The target was a DUF1643 domain-containing protein, or possibly one domain of it: MSAVLSECGLYRYRLERSVNLGRPFEPRSVAFIGVNPSTADAVSDDPTIRKMVGFARQWGYSRILVGNLFAYRAADVRELRRVYLDPFGAGTLFETESVYLLDILQEAELLVPCWGDRKKLPRVLRERVIDVLSMLRQQLKPVCHLGLTAGGDPKHPLYLPYSTELQLWE

The starting binder was this nanobody, numbered sequentially rather than by an antibody scheme: QVQLVESGGGLVQAGDSLRLSCAASGRTSSIVRMGWFRQAPGKERERVASIVFVITHPDYADSVKGRFTISRDNAKRTLYLQMNTLKPEDTAVYYCAAEDADGNYYWGQGTQVTVSS

The two are predicted to dock like this:
Amino acid sequence: MSAVLSECGLYRYRLERSVNLGRPFEPRSVAFIGVNPSTADAVSDDPTIRKMVGFARQWGYSRILVGNLFAYRAADVRELRRVYLDPFGAGTLFETESVYLLDILQEAELLVPCWGDRKKLPRVLRERVIDVLSMLRQQLKPVCHLGLTAGGDPKHPLYLPYSTELQLWE
Amino acid sequence: QVQLVESGGGLVQAGDSLRLSCAASGRTSSIVRMGWFRQAPGKERERVASIVFVITHPDYADSVKGRFTISRDNAKRTLYLQMNTLKPEDTAVYYCAAEDADGNYYWGQGTQVTVSS
């Protein structure tokens, strides 16, 4: 169990959770890509992380890796505007976040985007979705979702029942 | 509980093919992974091939890639291992294994595969 945070603690670039410790099978990892982190850290989980662990257990994965469109920790996505529209820092933020996200995408065997409806983001930040979709397309591995919103975005897992089926995205 | 029964082992010549079957019975609806393992005399048991059930994406040990194919028949609840271009190094007892959603593991009795040169 671990998390990678910035020195200031305001950004979470990566979160890991073990789903089981079992042998004899090889470890298999699933990556979830959300919108931005909330309260979970190296030792505590929020309801979304607990849900992701539950889905991964049902699917037979031994570990989850969690990345996000944005690494800034906030309960309210409106705070992202203030952070990522700052002209003196935004470009550097996306460079660092993309390095960590790409490592997650390369490490996991299954990729599950789940950032929800992009219309909840400030319009100028919606371009990040296009960037991350491009990163996903570059991976030679399965990309799946737990259903699509009316706008074609992968649904967030929090309020989905565990009976929700995983679907291949293509 | 889940019961696994392997079949299809035997004595063959190098270059031949064999197909192993693993019939699963009992509470099979909770199975999330299945795979084939093998153990040669004096060696540790090793993974040969596995499948995660939620998506059909097999995984193979490097030593068998391109020669072995894992597959399943959901209607018959049967896992298969097609072994082509067999080598003496493939000689081992082959075991079927399954994992359920609670993290329990089940093993078959094993079936002997012997490949002579």
């Amino acid at each position: 169990m671990s998390a990678v945070l910035s020195e200031c603690g305001l950004y979470r670039y990566r979160l890991e959770r073990s789903v089981n410790l079992g042998r004899p099978f090889e470890p298999r990892s699933v990556a979830f890509i959300g919108v931005n982190p909330s309260t979970a850290d190296a030792v505590s989980d929020d309801p979304t992380i607990r849900k992701m662990v539950g889905f991964a257990r049902q699917w037979g994965y031994s570990r989850i890796l969690v990345g996000n469109l944005f690494a800034y920790r906030a309960a309210d996505v409106r705070e992202l505007r203030r952070v990522y529209l700052d002209p003196f820092g935004a470009g550097t933020l996306f460079e660092t976040e993309s390095v960590y996200l790409l490592d997650i995408l390369q490490e996991a065997e299954l990729l599950v985007p789940c950032w929800g409806d992009r219309k909840k983001l400030p319009r100028v930040l919606r371009e990040r979705v296009i960037d991350v979709l491009s990163m996903l397309r570059q991976q030679l591995k399965p990309v799946c979702h737990l259903g699509l919103t009316a706008g074609g975005d992968p649904k967030h897992p929090l309020y989905l029942p565990y009976s929700t089926e995983l679907q291949l995205w293509e | 509980q889940v019961q696994l029964v392997e079949s299809g082992g035997g004595l063959v010549q190098a270059g031949d093919s064999l197909r192993l079957s693993c019939a699963a019975s009992g509470r099979t609806s909770s199975i999330v992974r299945m795979g084939w393992f093998r153990q040669a005399p004096g060696k540790e048991r090793e993974r040969v091939a596995s499948i995660v059930f939620v998506i059909t994406h097999p995984d193979y040990a490097d030593s068998v890639k391109g020669r072995f194919t894992i597959s399943r028949d959901n209607a018959k609840r049967t896992l298969y291992l097609q072994m082509n271009t067999l080598k003496p190094e493939d000689t081992a007892v082959y075991y079927c294994a399954a994992e359920d959603a609670d993290g329990n593991y089940y093993w078959g009795q094993g079936t002997q595969v012997t490949v002579s040169s």

Let's look at the site. On one side, a target loop from Asn20 to Glu26 presented Pro24 and Phe25 to the binder's CDR3 and framework. On the other, the end of a target helix, Arg57 to Trp59, led into Gly60 and Tyr61, which faced CDR1 and CDR2, with Leu110, Pro142 and Leu166 nearby.

Every structure and outcome here came from a prediction model, and nothing was measured at the bench. Each mutant was built on the best design so far, the incumbent, and compared with it. Swaps were always in the binder, and the partners they touched belonged to the target.

## Ser50His and Tyr105Asn

Ser50, in CDR2, lay against the target's Phe25 and hydrogen-bonded to Glu26. Tyr105, in CDR3, covered Arg23, Pro24 and Phe25. As for swapping them to histidine and asparagine, the binder ended up with far worse predicted binding.

The model could not place it reliably. Histidine may have crowded Phe25 while asparagine covered less of the loop, but the effects could not be separated.

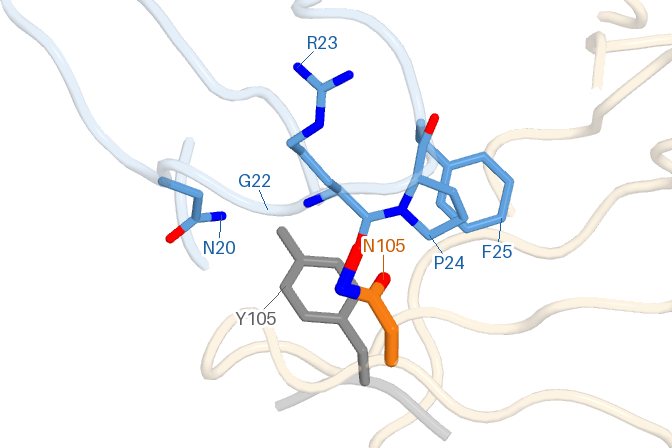
Tyr105Asn beside target residues Arg23, Pro24 and Phe25, with the old side chain gray, the new one orange and the target blue. Throughout, dashed lines are the polar contacts of just the one model drawn; the discussion ignores those that don't recur across predictions.

## Ser50Thr and Tyr105Gly

The same two residues flanking the target's Phe25 now became threonine and glycine. This mutant's predicted affinity came out far behind the incumbent's.

Again there was no dependable pose. Threonine kept the hydroxyl, so it was tempting to blame the loss of the entire side chain at 105, though threonine's extra methyl might also have mattered.

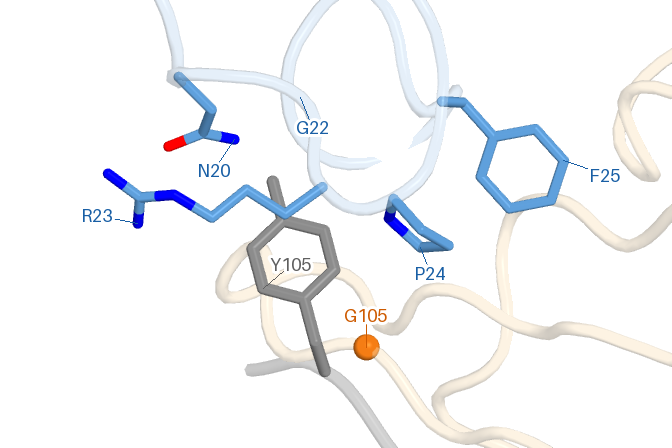
Tyr105Gly beside the target's Arg23, Pro24 and Phe25.

## Val32Asp and Glu99Phe

Val32, in CDR1, rested on the target's Gly60, while Glu99, in CDR3, touched Phe25 and hydrogen-bonded to Asn20. So, this mutant versus the incumbent: it was predicted to bind far more weakly.

No convincing complex emerged. Burying a charge against Gly60 could have been costly, as could replacing a hydrogen-bonding group with a bulky ring.

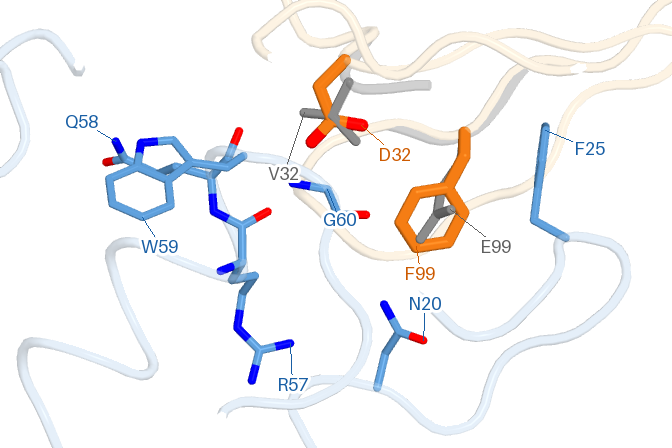
Val32Asp and Glu99Phe, overlaid on the incumbent's pose, near the target's Asn20, Phe25 and Gly60.

## Met34Lys, Ser50Leu and Val54Asn

Met34, in CDR1, only grazed the target's Phe25, and Ser50 met Phe25 and Glu26. Val54, in CDR2, nestled against Trp59 and Leu166. Think of these swaps as a large downgrade to predicted binding.

The pose became uncertain. Asparagine put a polar group on a greasy patch, and since position 34 usually points into a nanobody's core, lysine may have disturbed the fold.

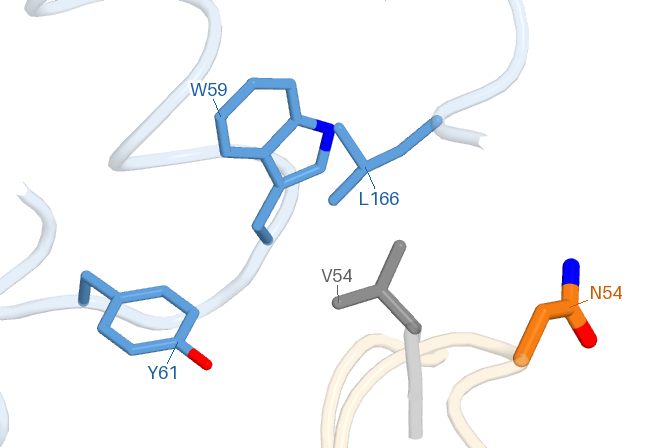
Val54Asn beside the target's Trp59, Tyr61 and Leu166.

## His57Gln and Tyr105Thr

His57, in CDR2, leaned on the target's Pro142, and Tyr105 lay across Arg23 to Phe25. With glutamine and threonine introduced, the computed verdict for binding was improvement, and this mutant became the incumbent.

Gln57 hydrogen-bonded to the target's Arg28, Tyr61 and Glu109 backbone. Thr105 still touched Pro24 and bonded to the Arg23 backbone, although the binder's Glu99 lost its bond to Asn20. Glutamine's flexible amide, both donor and acceptor, plausibly suited this polar corner, but the swaps shared the credit. Evidently, a ring at 105 was not indispensable.

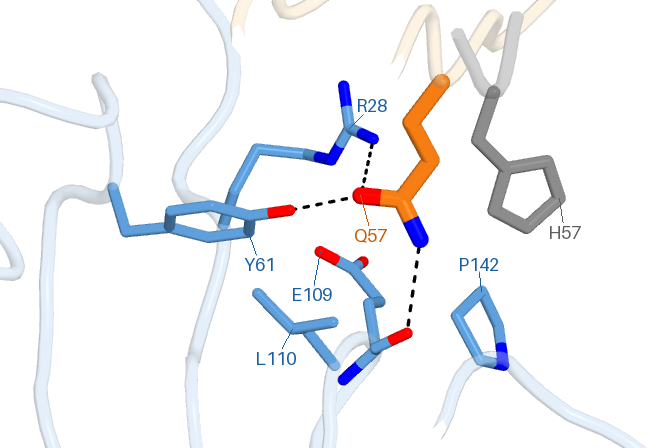
His57Gln among the target's Arg28, Tyr61, Glu109 and Pro142.

## Val32Thr, Ala101Gln and Gly103Asp

Val32 now touched the target's Gln58 and Gly60. In CDR3, Ala101 brushed Leu21, Arg57 and Gln58, and Gly103 made a backbone-to-backbone hydrogen bond with Gly22. A quick pass on these swaps: they seemed to hurt predicted binding.

Thr32 sat on Trp59 and Gly60, Gln101 reached Gln58, and Asp103 bonded to Asn20. However, the Gly22 bond at 103 disappeared, as did the binder's Ser50 bond to Glu26. Those losses may have outweighed the gains, or Asp103 may have sat uneasily near the binder's equally negative Glu99.

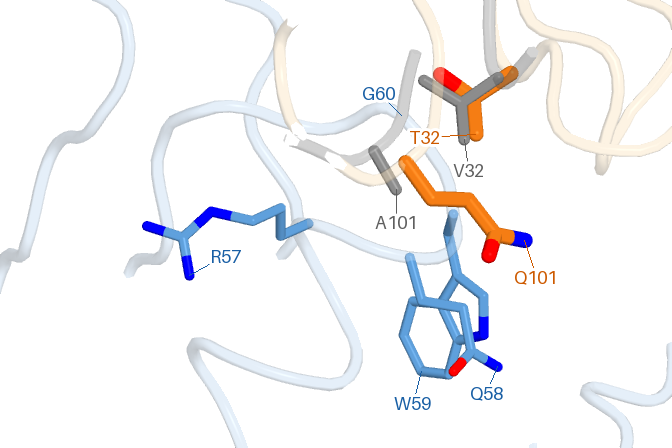
Val32Thr and Ala101Gln along the target's Arg57 to Gly60.

## Val32Thr, Glu99Asn and Thr105Tyr

Val32 again started on the target's Gln58 and Gly60. Glu99 touched Leu21 and Phe25 and bonded to the Gly22 backbone, while Thr105 held Arg23 and Pro24. As for this combination, the binder ended up binding better in the prediction, and all three swaps were carried forward.

Thr32 settled on Trp59 and Gly60, Asn99 kept the Gly22 bond and Phe25 contact, and the restored tyrosine covered Arg23 and Pro24. Elsewhere, the binder's Asp59 gained a salt bridge to Arg28, while its Arg47 salt bridge and Ser50 hydrogen bond to Glu26 were absent. A neutral amide may have suited the loop backbone better than an acid, but no swap was isolated.

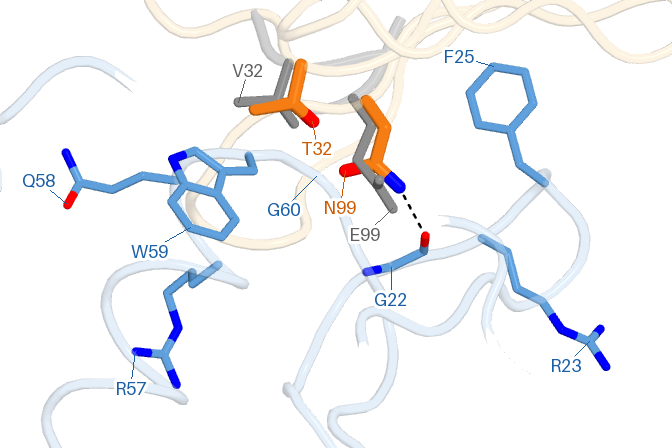
Val32Thr and Glu99Asn near the target's Gly22, Phe25, Trp59 and Gly60.

## Gly35Leu and Ile55Tyr

Gly35, in CDR1, lay just within reach of the target's Phe25, and Ile55, in CDR2, rested on Pro142. The mutant's computed affinity came out far behind the incumbent's.

It had no trustworthy pose. Both swaps added bulk, and leucine may have filled space that Phe25 needed.

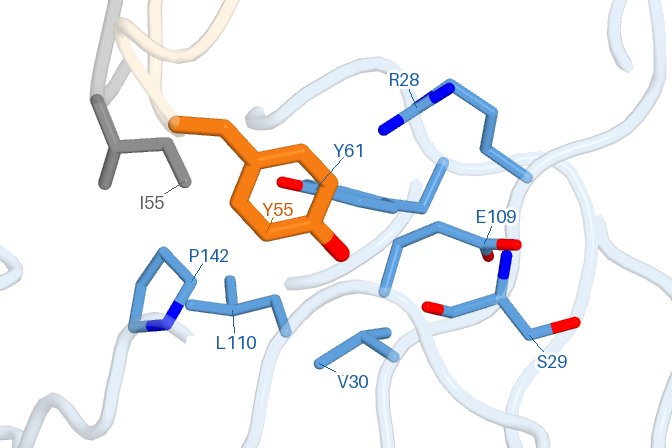
Ile55Tyr, overlaid on the incumbent's pose, near the target's Tyr61, Leu110 and Pro142.

## Ser50Asn, Asn99Asp and Gly103Asp

Ser50 and Asn99 both touched the target's Phe25, with Asn99 also bonded to the Gly22 backbone. Gly103 skimmed Asn20. So, mutant versus incumbent: the mutant was expected to bind much more weakly.

The model found no settled placement. Acids at 99 and 103 might have repelled each other, and position 50 had once more been enlarged beside Phe25.

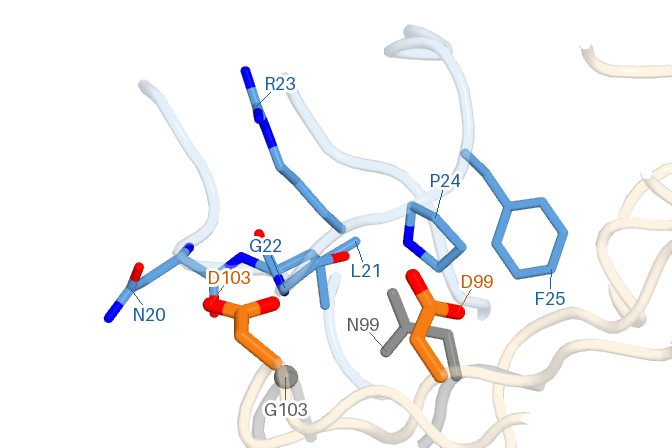
Asn99Asp and Gly103Asp, overlaid on the incumbent's pose, along the target's Asn20 to Phe25.

## Arg33Lys, Asp59Tyr and Gly103Thr

Arg33, in CDR1, lay against the target's Phe25 and like-charged Arg28 and bonded to the Glu26 backbone. Asp59, in CDR2, formed the salt bridge with Arg28, and Gly103 skimmed Asn20. Think of this set as a steep downgrade to modelled binding.

The complex was no longer well defined. Lysine kept the charge but lacked arginine's flat, hydrogen-bonding head, and tyrosine could not form the salt bridge. Either loss might have contributed.

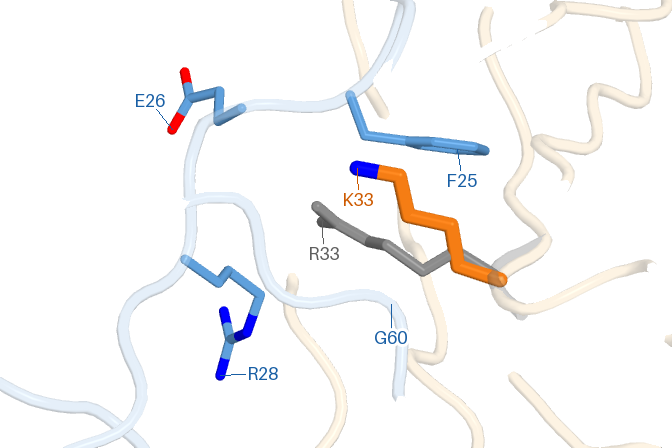
Arg33Lys, overlaid on the incumbent's pose, near the target's Phe25, Glu26 and Arg28.

## Val52Ala and Val54Tyr

In CDR2, Val52 sat against the target's Tyr61, and Val54 against Trp59 and Leu166. With one shrunk and the other enlarged, the predicted verdict was severe impairment.

No reliable pose remained. Alanine may have left a gap over Tyr61, and tyrosine may have been too large for its niche.

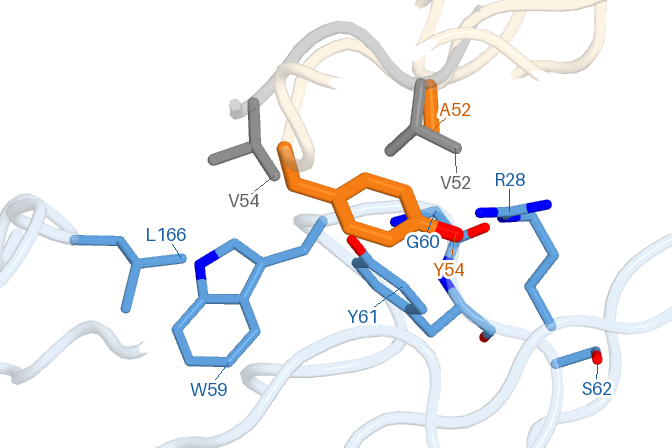
Val52Ala and Val54Tyr, overlaid on the incumbent's pose, near the target's Trp59, Tyr61 and Leu166.

## Ala98Thr and Tyr105Met

Ala98, in CDR3, hardly met the target's Phe25, while Tyr105 covered Arg23 and Pro24. A quick pass on this pair: it appeared to weaken predicted binding.

Both new residues kept the old partners, so their own contacts explained little. Elsewhere, the binder's Asp59 lost its salt bridge and its Ala97 came off Phe25, suggesting a small shift in the fit.

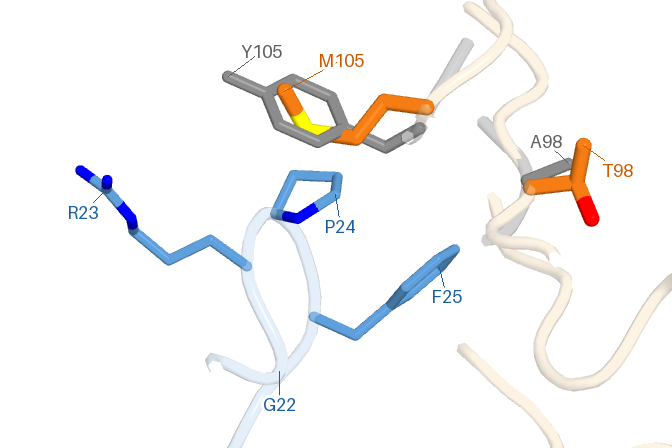
Ala98Thr and Tyr105Met beside the target's Arg23, Pro24 and Phe25.

## Gly35Glu, Val54Leu and Asp100Glu

Gly35 bordered the target's Phe25, Val54 touched Trp59 and Leu166, and Asp100, in CDR3, had no consistent partner. As for these swaps, the binder ended up far worse in computed binding.

Its placement was unresolved. Glutamate brought bulk and charge next to Phe25, a plausible problem, though the longer leucine at 54 was also a suspect.

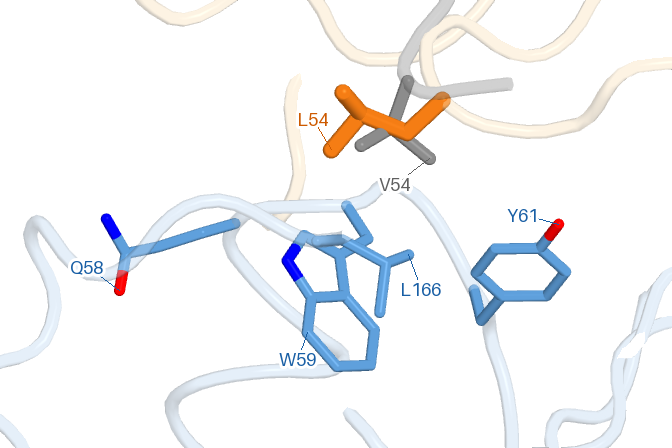
Val54Leu, overlaid on the incumbent's pose, near the target's Trp59, Tyr61 and Leu166.

## Val52Ala and Val54Leu

The valines facing the target's Tyr61, Trp59 and Leu166 were swapped again, this time both to aliphatic residues. Predicted affinity came out well behind the incumbent's, by a large margin.

The model could not dock this mutant with confidence. Staying hydrophobic was not enough, which suggested that shape mattered, though neither swap was tested alone.

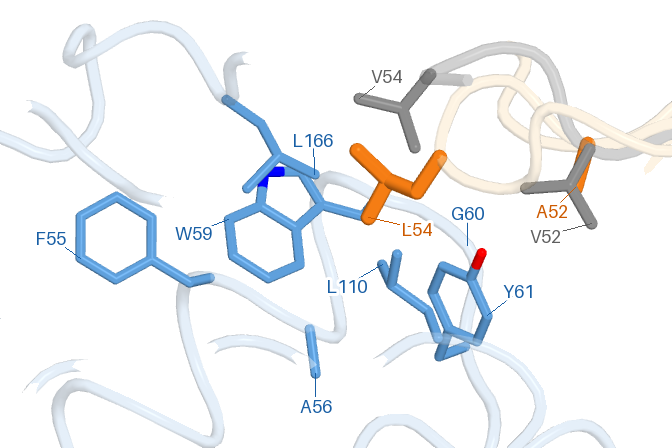
Val52Ala and Val54Leu, overlaid on the incumbent's pose, near the target's Trp59, Tyr61 and Leu166.

## Gly103Lys and Tyr105Gln

Gly103 lay lightly by the target's Asn20, and Tyr105 covered Arg23 and Pro24. So, this pair versus the incumbent: the mutant was modelled to bind far more weakly.

There was no firm pose to inspect. Lysine put positive charge near a loop carrying Arg23, and glutamine may have fitted Pro24 less snugly than tyrosine or threonine.

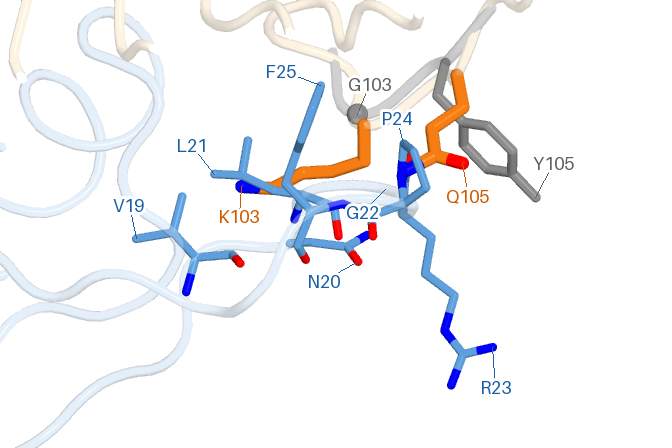
Gly103Lys and Tyr105Gln along the target's Asn20 to Phe25.

## Ala101Gln and Gly103Asp

Ala101 brushed the target's Arg57 and Gln58, and Gly103 brushed Asn20. Think of these swaps as an upgrade to predicted binding, and both were kept.

Gln101 rested on Gln58. Asp103 lay against Asn20 and Leu21 and bonded to the Leu21 and Gly22 backbone, whose NH groups are natural partners for a carboxylate. The binder's Ala97 also reached Pro24, and its Asn99 closed on Gly22.

Remember that this pair had fared worse alongside Glu99 and Thr105. Now it accompanied Asn99 and Tyr105, so context mattered. Perhaps Asp103 needed a neutral neighbor at 99, which would also fit the result with Asp99.

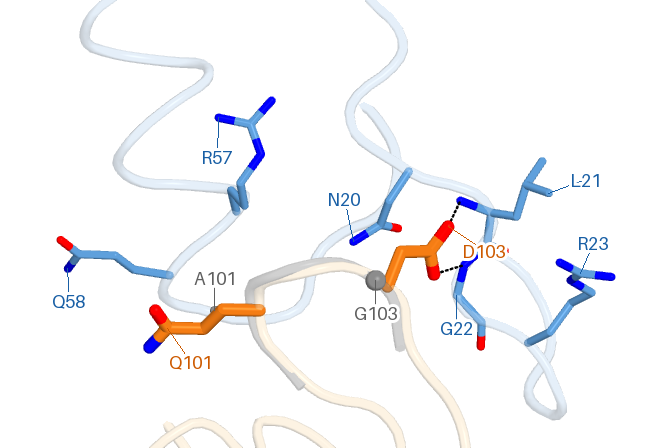
Ala101Gln and Gly103Asp near the target's Asn20, Leu21, Gly22 and Gln58.

## What this target wanted

That last mutant was the best overall, predicted to bind far better than the start, with a confidently modelled interface. It carried Val32Thr, His57Gln, Glu99Asn, Ala101Gln and Gly103Asp: QVQLVESGGGLVQAGDSLRLSCAASGRTSSITRMGWFRQAPGKERERVASIVFVITQPDYADSVKGRFTISRDNAKRTLYLQMNTLKPEDTAVYYCAANDQDDNYYWGQGTQVTVSS

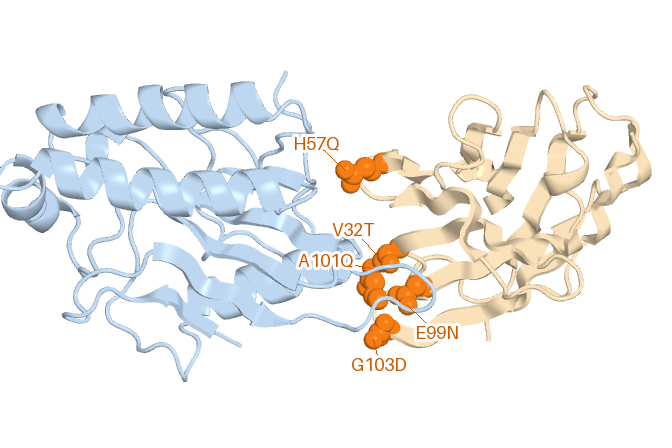
The final complex, with the target pale blue, the binder pale orange and side chains that differ from the start as orange spheres.

So what did the predictions favor? They favored enclosing the target's Pro24 and Phe25 with the binder's Arg33, Phe37, Ala97, Tyr105 and Trp107, while keeping Gly35 and Ser50 small. They favored compact, branched side chains opposite: Thr32 on Trp59 and Gly60, Val52 on Tyr61, Val54 on Trp59 and Leu166, and Ile55 on Pro142.

Around these, the preferred binder residues were polar: Gln57 bonding to Tyr61 and the Glu109 backbone, Asp59 pairing with Arg28, Gln101 meeting Gln58, and neutral Asn99 with acidic Asp103 gripping the Leu21 to Arg23 backbone.

The predictions argued against bulk at binder positions 35 and 50, reshaping the CDR2 valines, and placing acids at both 99 and 103. Because swaps always came in groups, these were lessons about combinations, with each residue's share inferred.